# Reading a minibinder interface on a ribosomal protein S5 domain 2-like protein

The target is a ribosomal protein S5 domain 2-like protein from Thiomonas, and the sequence may be one domain of it.

Target sequence: MGLNDLRLAALRAADIDLSTVGEVMADQPISRSGTLHLEMLRQPEAFAAMFAARYAQQAEFRLHYRAAPTEWVQDASPASAQPRCWLGLVIPKKFCKPAVRRNLIKRVMRQALRELRLPSEAQMQAPVLMLRLTRKLPAEFRSARSPALLAYVQQAVNALLKSWIERTVVVTGRSAA

The binder is a 63-residue minibinder with two helices joined by a loop.

Starting binder sequence: MLSDEEREYLYARLRRILYNVIRRAREIGEGAALYYSEEEIEEELDFFFEWAIEQIEEYEAEQ

A model of the two together, with the target as the first chain:
Amino acid sequence: MGLNDLRLAALRAADIDLSTVGEVMADQPISRSGTLHLEMLRQPEAFAAMFAARYAQQAEFRLHYRAAPTEWVQDASPASAQPRCWLGLVIPKKFCKPAVRRNLIKRVMRQALRELRLPSEAQMQAPVLMLRLTRKLPAEFRSARSPALLAYVQQAVNALLKSWIERTVVVTGRSAA
Amino acid sequence: MLSDEEREYLYARLRRILYNVIRRAREIGEGAALYYSEEEIEEELDFFFEWAIEQIEEYEAEQ
Repeated sequence: MGLNDLRLAALRAADIDLSTVGEVMADQPISRSGTLHLEMLRQPEAFAAMFAARYAQQAEFRLHYRAAPTEWVQDASPASAQPRCWLGLVIPKKFCKPAVRRNLIKRVMRQALRELRLPSEAQMQAPVLMLRLTRKLPAEFRSARSPALLAYVQQAVNALLKSWIERTVVVTGRSAA
Repeated sequence: MLSDEEREYLYARLRRILYNVIRRAREIGEGAALYYSEEEIEEELDFFFEWAIEQIEEYEAEQ
């Protein structure tokens, strides 16, 4: 067996699985007219690009955003009727130690994206998004029951998505001070 | 758990990837990374590295 061949295979698998760890047996996706087709980010290069991308911040959560590279759009199936969105979810253990809680937060994040209706301008960009927890949640939520935590996360994520949509639609250029 | 050699390999790979992304962002004049100080870049690299380690370890724990 070569130098750490099993571990190198795990590193290559991590390139593939960076966005899929902690995926629970979620209910079937609810596909509705005008919703996004979500593709999860997997490659380290894709995540690295998002760490450098523009972002909005709401409380403990950060949303990085950019347009997908042309080659990603060209490689995607042209037959899809839904606008495509690539998504990365980053919830570090140092900010949220219990795996069950991290997976719950990820589920809320994915569901918010699945329910989102985008204006035409945003749909045409083929967005790439990365949602990221950047610090510990408030103390009252670190031991909270699931409903209180979910409501807190949902509110923050929805505010981030709204902010991103507002920035994607160039409407603020008329406010001169 | 990753060995020291595996950690060094991963860090070097992630550093190269991140710095290439930042270089390209600076060349085209786009993104928040355009204004990152060297310290901020290193902080993002450390964050990216620690998180990547967590993903690999969680994947291995599920095997």

Structures and outcomes here are all computed: treat every effect on binding as a model's reasonable guess, not a laboratory measurement.

The site on the target mixes greasy and charged surface. Phe47, Ala48, Phe51 and Val90 offer hydrophobic contacts, while Arg7, Lys93, Lys94, Arg102 and Arg132 make much of the surroundings positive. In the starting model, binder helix 1 lies against target residues such as Arg7, Pro44 and Ala48. The binder loop reaches Phe51, Ala52 and Tyr55. Binder helix 2 places Phe47, Phe48 and Trp51 on the hydrophobic patch, with acidic residues facing the positive charges. Both chains have a Phe47, so the text always says whose it is.

Each mutant below is compared with the parent sequence, meaning the best design so far. An edit is carried forward only if its mutant outperforms that parent.

## 1. F47W

This edit enlarges an aromatic residue in binder helix 2, and the mutant underperforms the parent sequence in silico. In the parent, binder Phe47 rests against target Phe51, Val90, Pro92 and Arg132. With Trp47 the model finds no pose it trusts. The larger ring system may be too bulky for this spot. The parent stays unchanged.

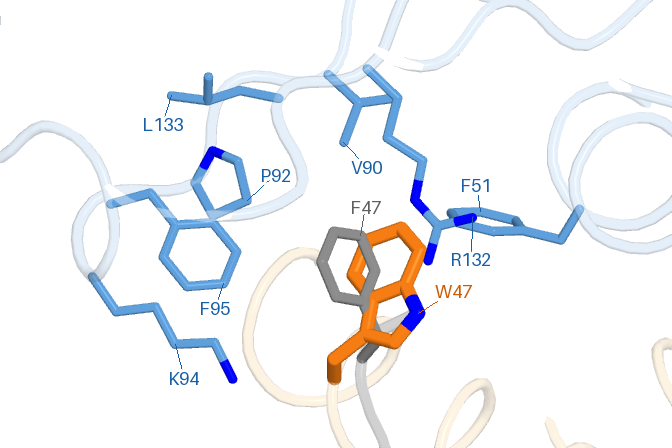
Close-up of F47W laid onto the earlier pose, with the old side chain gray, the new one orange and target residues including Phe51, Val90, Pro92 and Arg132 blue. Each close-up shows one of several predicted models, with close polar atoms joined by dashes; the text counts only contacts that most of the models share.

## 2. L2D

Here a hydrophobic residue near the binder's N-terminus becomes acidic. Predicted affinity is lower, and the edit is dropped. Leu2 only grazes target Arg7, and the mutant has no reliable modelled pose. An acid near an arginine might be expected to help, so the contacts do not explain the loss.

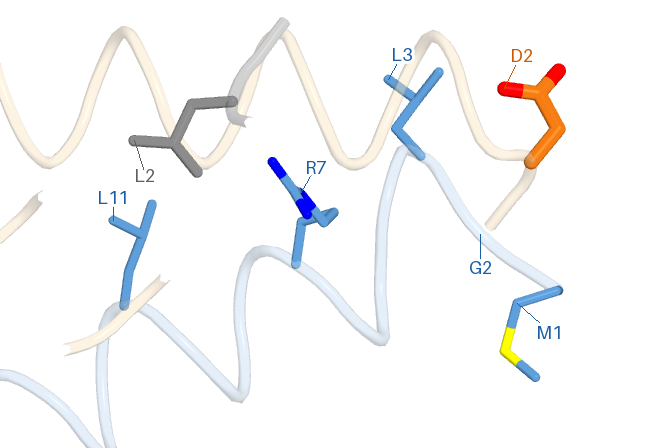
Close-up of L2D laid onto the earlier pose, with target residues including Leu3, Arg7 and Leu11.

## 3. L10M

One hydrophobic side chain replaces another in binder helix 1, and the mutant is much less likely to bind, by the model. Leu10 has just a marginal contact with target Leu11, and the placement of Met10 is uncertain. Nothing in so slight a contact accounts for so large a drop. Leu10 is kept.

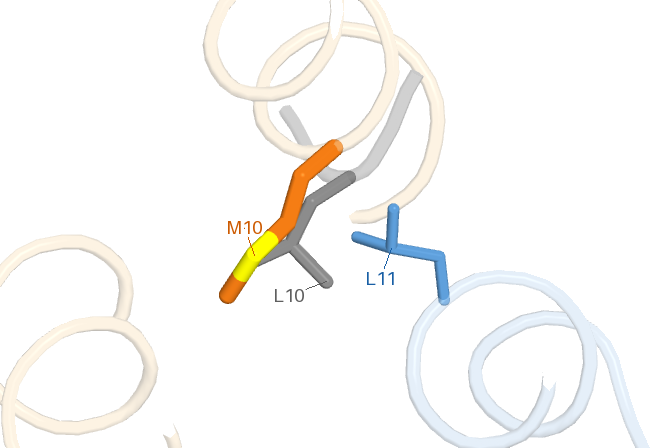
Close-up of L10M with target residue Leu11.

## 4. Q55M

In binder helix 2, a polar side chain gives way to a hydrophobic one of similar length. The mutant underperforms in silico, so the parent sequence keeps Gln55. That residue sits against target Leu18, where a greasier side chain might seem welcome. The model offers no dependable pose for Met55, and the known contact leaves the result unexplained.

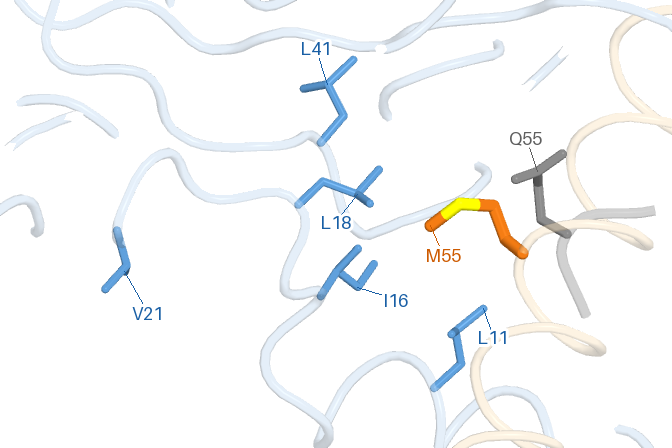
Close-up of Q55M with target residues including Leu11, Leu18 and Leu41.

## 5. E62V

This edit removes a negative charge near the binder's C-terminus. By the model, the mutant is less likely to bind, and Glu62 remains. Glu62 has no lasting contact with the target, and Val62 comes without a trustworthy pose. The interface therefore gives no direct reason for the loss.

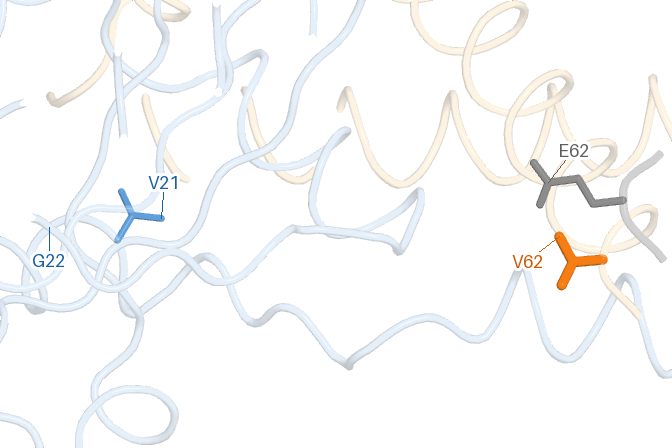
Close-up of E62V with target residues Val21 and Gly22.

## 6. E54Q

A glutamate in binder helix 2 becomes its neutral counterpart, and predicted affinity falls. In the parent, Glu54 lies against target Pro92 and Lys93, and its side chain hydrogen-bonds to the backbone of Lys93. The model cannot place the Gln54 mutant with confidence. Loss of negative charge beside a lysine is a plausible cause. Glu54 stays.

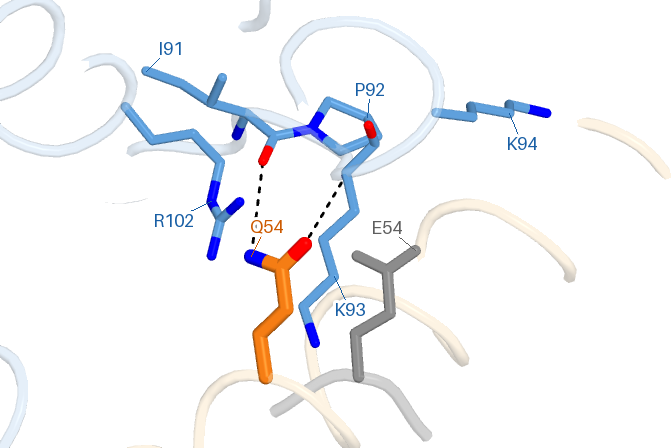
Close-up of E54Q with target residues including Pro92, Lys93, Lys94 and Arg102.

## 7. Q55H

Position 55 of the binder now receives an imidazole ring. The mutant falls far below the parent sequence in silico, and Gln55 is retained. The parent contact is again with target Leu18, while His55 has no settled pose. Since hydrophobic Met55 also loses, polarity alone cannot explain what this position needs.

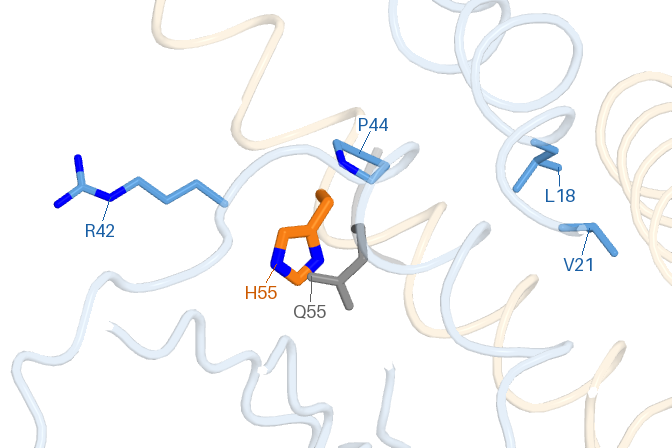
Close-up of Q55H with target residues including Leu18, Val21, Arg42 and Pro44.

## 8. L2D and F47W

Two edits seen singly above are combined, one near the binder's N-terminus and one in helix 2. Predicted affinity is far lower than the parent's, and neither edit is kept. Leu2 grazes target Arg7, whereas binder Phe47 covers target Phe51, Val90, Pro92 and Arg132. No confident arrangement emerges for the pair. Each edit also loses alone, so the combination shows no sign of one rescuing the other.

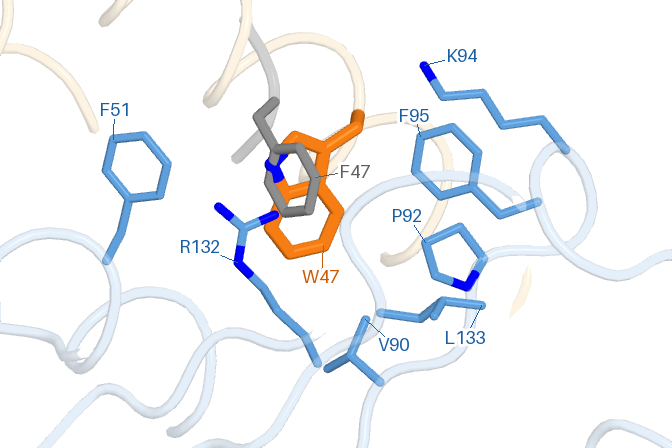
Close-up of F47W from the double mutant, with target residues including Phe51, Val90, Pro92 and Arg132.

## 9. Y59R

An aromatic residue late in binder helix 2 becomes a positively charged one. The mutant is less likely to bind, by the model, and Tyr59 is retained. Tyr59 contacts target Ala13 and Asp17; the position of Arg59 is unresolved. An arginine could suit the aspartate, so losing the aromatic surface is perhaps the greater cost.

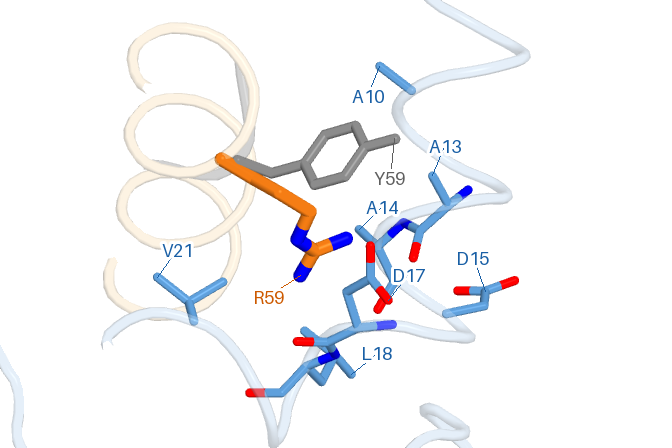
Close-up of Y59R laid onto the earlier pose, with target residues including Ala13, Ala14 and Asp17.

## 10. R13L

This edit swaps a positive charge in binder helix 1 for a hydrophobic side chain, and it underperforms in silico. Arg13 makes only a faint contact with target Glu45, and Leu13 yields no firm pose. Removing a positive charge near that acid may contribute. The parent sequence carries on with Arg13.

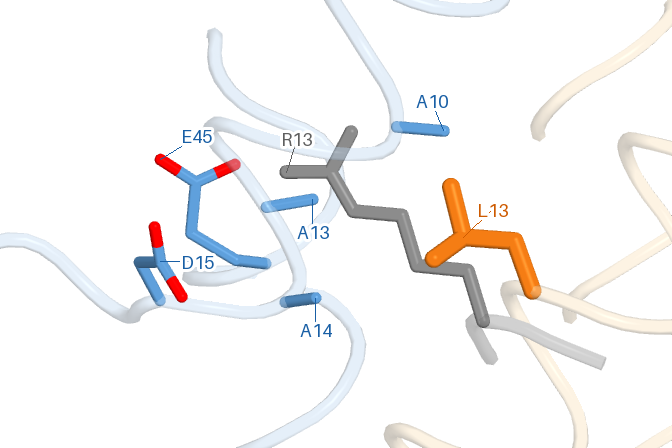
Close-up of R13L with target residues including Ala10, Asp15 and Glu45.

## 11. E58R

Here the charge on a binder helix 2 residue is reversed. Predicted affinity is much lower, and the edit goes no further. Glu58 forms salt bridges with target Lys93 and Arg102 in the parent. Arg58 would bring a third positive charge to the same place, so repulsion is a likely reason. The model gives no confident pose to show how the mutant would respond.

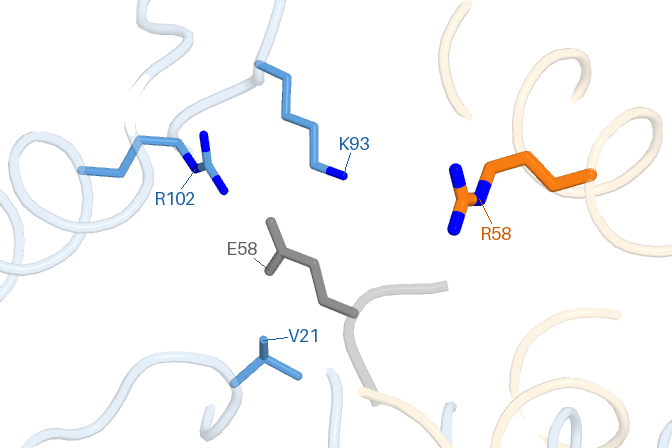
Close-up of E58R laid onto the earlier pose, with target residues Val21, Lys93 and Arg102.

## 12. M1G

The binder's first residue loses its side chain, and the mutant strongly outperforms the parent sequence in silico. M1G is carried forward. Met1 merely skims target Arg7, whereas the backbone of Gly1 hydrogen-bonds to it. The smaller residue may allow this closer approach.

The whole pose also shifts. Binder Leu18 reaches target Phe51, Glu43 forms a salt bridge with Lys94, and binder Phe47 gains Phe95 but gives up Val90 and Arg132. The backbone hydrogen bond between binder Ala33 and target Ala52 disappears. The gain cannot be assigned to any one of these changes.

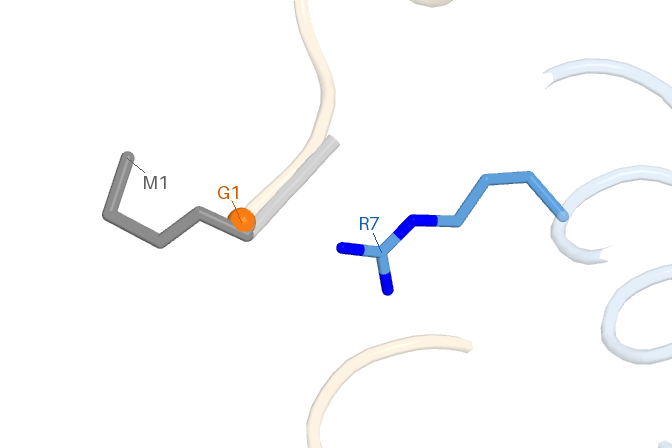
Close-up of M1G, with the old binder laid onto the new pose and target residue Arg7 shown.

## 13. E6Q and I17T

Both edits fall in binder helix 1: one neutralizes an acid, and the other makes a hydrophobic side chain smaller and more polar. The pair is far less likely to bind, by the model, and the parent sequence keeps Glu6 and Ile17. Glu6 touches target Asn4, hydrogen-bonds to its backbone and forms a salt bridge with Arg7. Ile17 lies against target Pro44 and Glu45. The mutant's pose is not dependable. Lost charge and lost hydrophobic surface could both matter, but their shares cannot be separated.

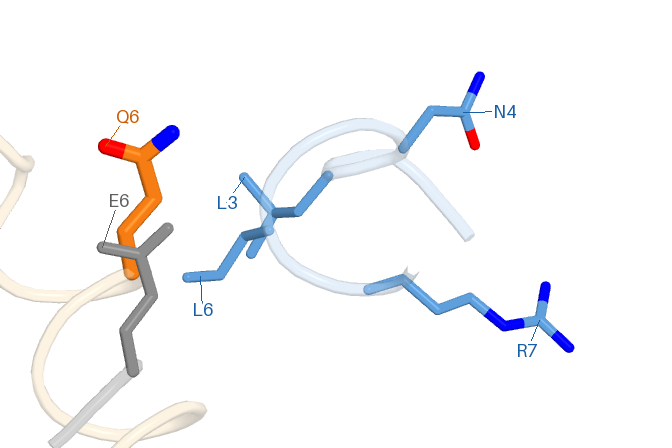
Close-up of E6Q with target residues Leu3, Asn4, Leu6 and Arg7.

## 14. F47I

Position 47 of the binder now takes a smaller, non-aromatic side chain. Predicted affinity is higher, so F47I joins the parent sequence. Before the edit, binder Phe47 contacts target Pro92 and Phe95; afterwards, Ile47 contacts Phe51 and Pro92. The salt bridge between binder Glu43 and target Lys94 is lost, yet the mutant still comes out ahead. A compact hydrophobic residue may fit better here, consistent with the poor results for the larger tryptophan.

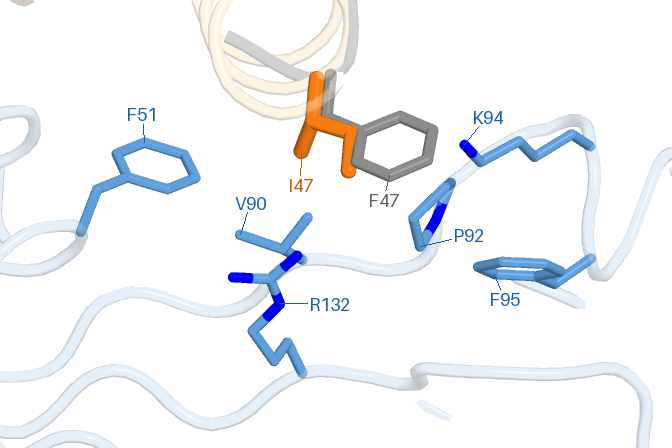
Close-up of F47I with target residues including Phe51, Val90, Pro92 and Phe95.

## 15. V21Q

A hydrophobic residue in the middle of binder helix 1 becomes polar, and the model rates the mutant about level with the parent sequence. The edit is not carried forward. Val21 and Gln21 both contact target Ala48 and Ala49, which may be why so little changes. The pose does move: Leu2 meets target Arg7, Tyr59 meets Ala14, and binder Ala33 regains its backbone hydrogen bond with Ala52. None of this brings a predicted advantage.

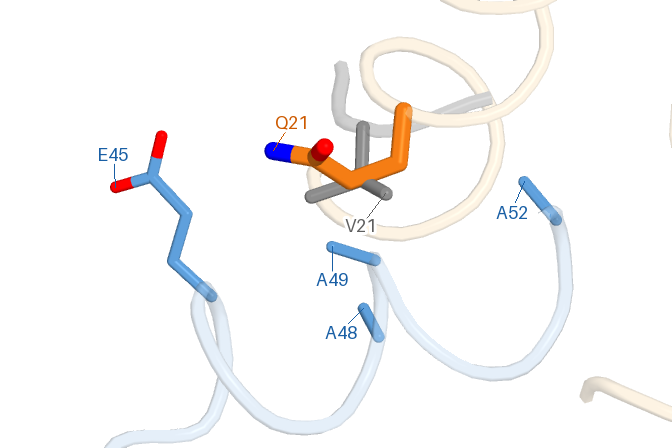
Close-up of V21Q with target residues Glu45, Ala48, Ala49 and Ala52.

## 16. A33G and E44D

One edit removes a methyl group in the binder loop, and the other shortens an acid in helix 2. Together they outperform the parent sequence in silico, and both are carried forward. Gly33 has less contact with target Ala52 than Ala33 had. Asp44 keeps Glu44's contact with Phe51 and its salt bridge with Arg132. Elsewhere, binder Ile22 now reaches Ala52, and Ile47 reaches Val90. These added hydrophobic contacts may help, but the result does not show which edit is responsible.

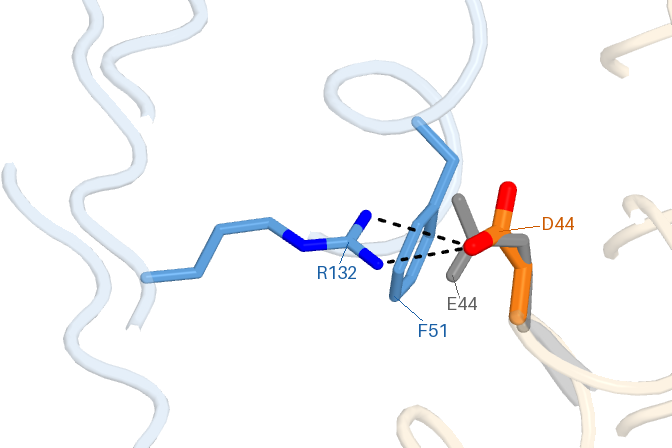
Close-up of E44D with target residues Phe51 and Arg132.

## 17. Y36K

In the binder loop, an aromatic side chain is exchanged for a positively charged one. Predicted affinity is essentially unchanged, and the parent sequence keeps Tyr36. Either side chain hydrogen-bonds to the backbone of target Phe51. Preserving that bond may explain the similar outcome.

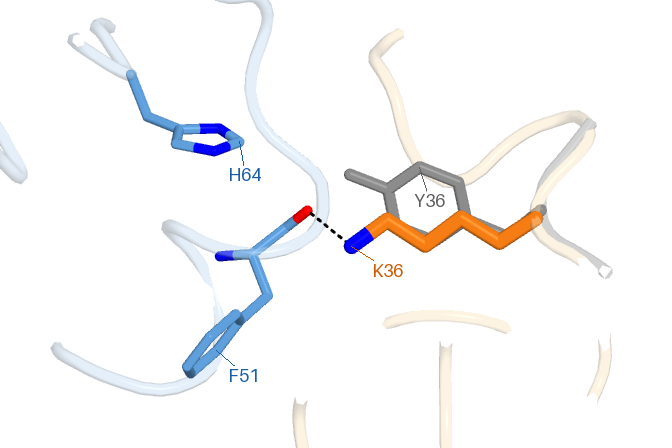
Close-up of Y36K with target residues Phe51 and His64.

## 18. V21Q

The edit at position 21 returns, now in a parent that also contains A33G and E44D. This time the mutant is far less likely to bind, by the model, and Val21 stays. Val21 contacts target Ala48 and Ala49, but Gln21 turns up against Pro44 and Glu45 in a shifted pose. Binder Leu10 gains Leu3, and Glu30 gains a salt bridge with Arg54. Against that, Ile17 loses Glu45, Leu18 loses Phe51 and Ile22 loses Ala52. The lost hydrophobic contacts may outweigh the new ones, and the effect of Gln21 clearly depends on its background.

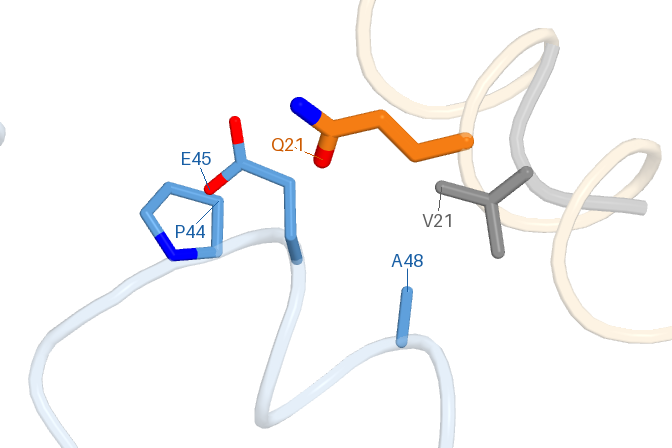
Close-up of V21Q, with the old binder laid onto the new pose and target residues Pro44, Glu45 and Ala48 shown.

## The best design

The best predicted design combines M1G, F47I, A33G and E44D, and the model rates it far above the starting binder.

Final binder sequence: GLSDEEREYLYARLRRILYNVIRRAREIGEGAGLYYSEEEIEEDLDIFFEWAIEQIEEYEAEQ

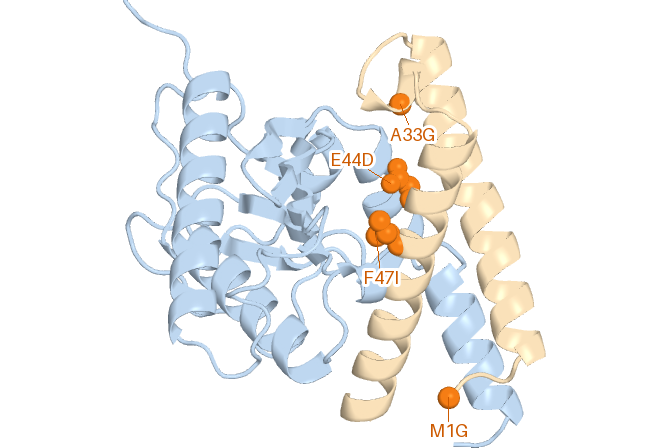
The whole final complex, with the target pale blue, the binder pale orange and the side chains that differ from the start shown as orange spheres.

## What this target wants from a binder

The predictions favor a hydrophobic core bordered by negative charge. In helix 2, binder position 47 prefers compact isoleucine to phenylalanine, while tryptophan loses in the starting background. Phe48 and Trp51 also contact the hydrophobic patch, though no edit tests them. In helix 1, Leu18, Val21 and Ile22 meet target Phe51 and the nearby alanines. Valine is the safer choice at 21, since glutamine ranges from neutral to strongly unfavorable.

Around that core, acids suit the target's lysines and arginines. Asp44 pairs with Arg132 and Glu54 with Lys106 in the final model. Keeping Glu54 and Glu58 is favored; a positive charge at 58 is best avoided. Glu6 and Ile17 also look worth keeping, although they were changed only together.

Glycine is favored at position 1, where its backbone meets Arg7 in the model that first contains it. Glycine at 33 and aspartate at 44 are favored as a pair, with their separate effects unknown. Position 36 accepts tyrosine or lysine about equally. Finally, weak contact is no license to mutate: the edits tried at 2, 10, 13, 55, 59 and 62 all lower the predicted affinity, often for reasons the contacts do not reveal.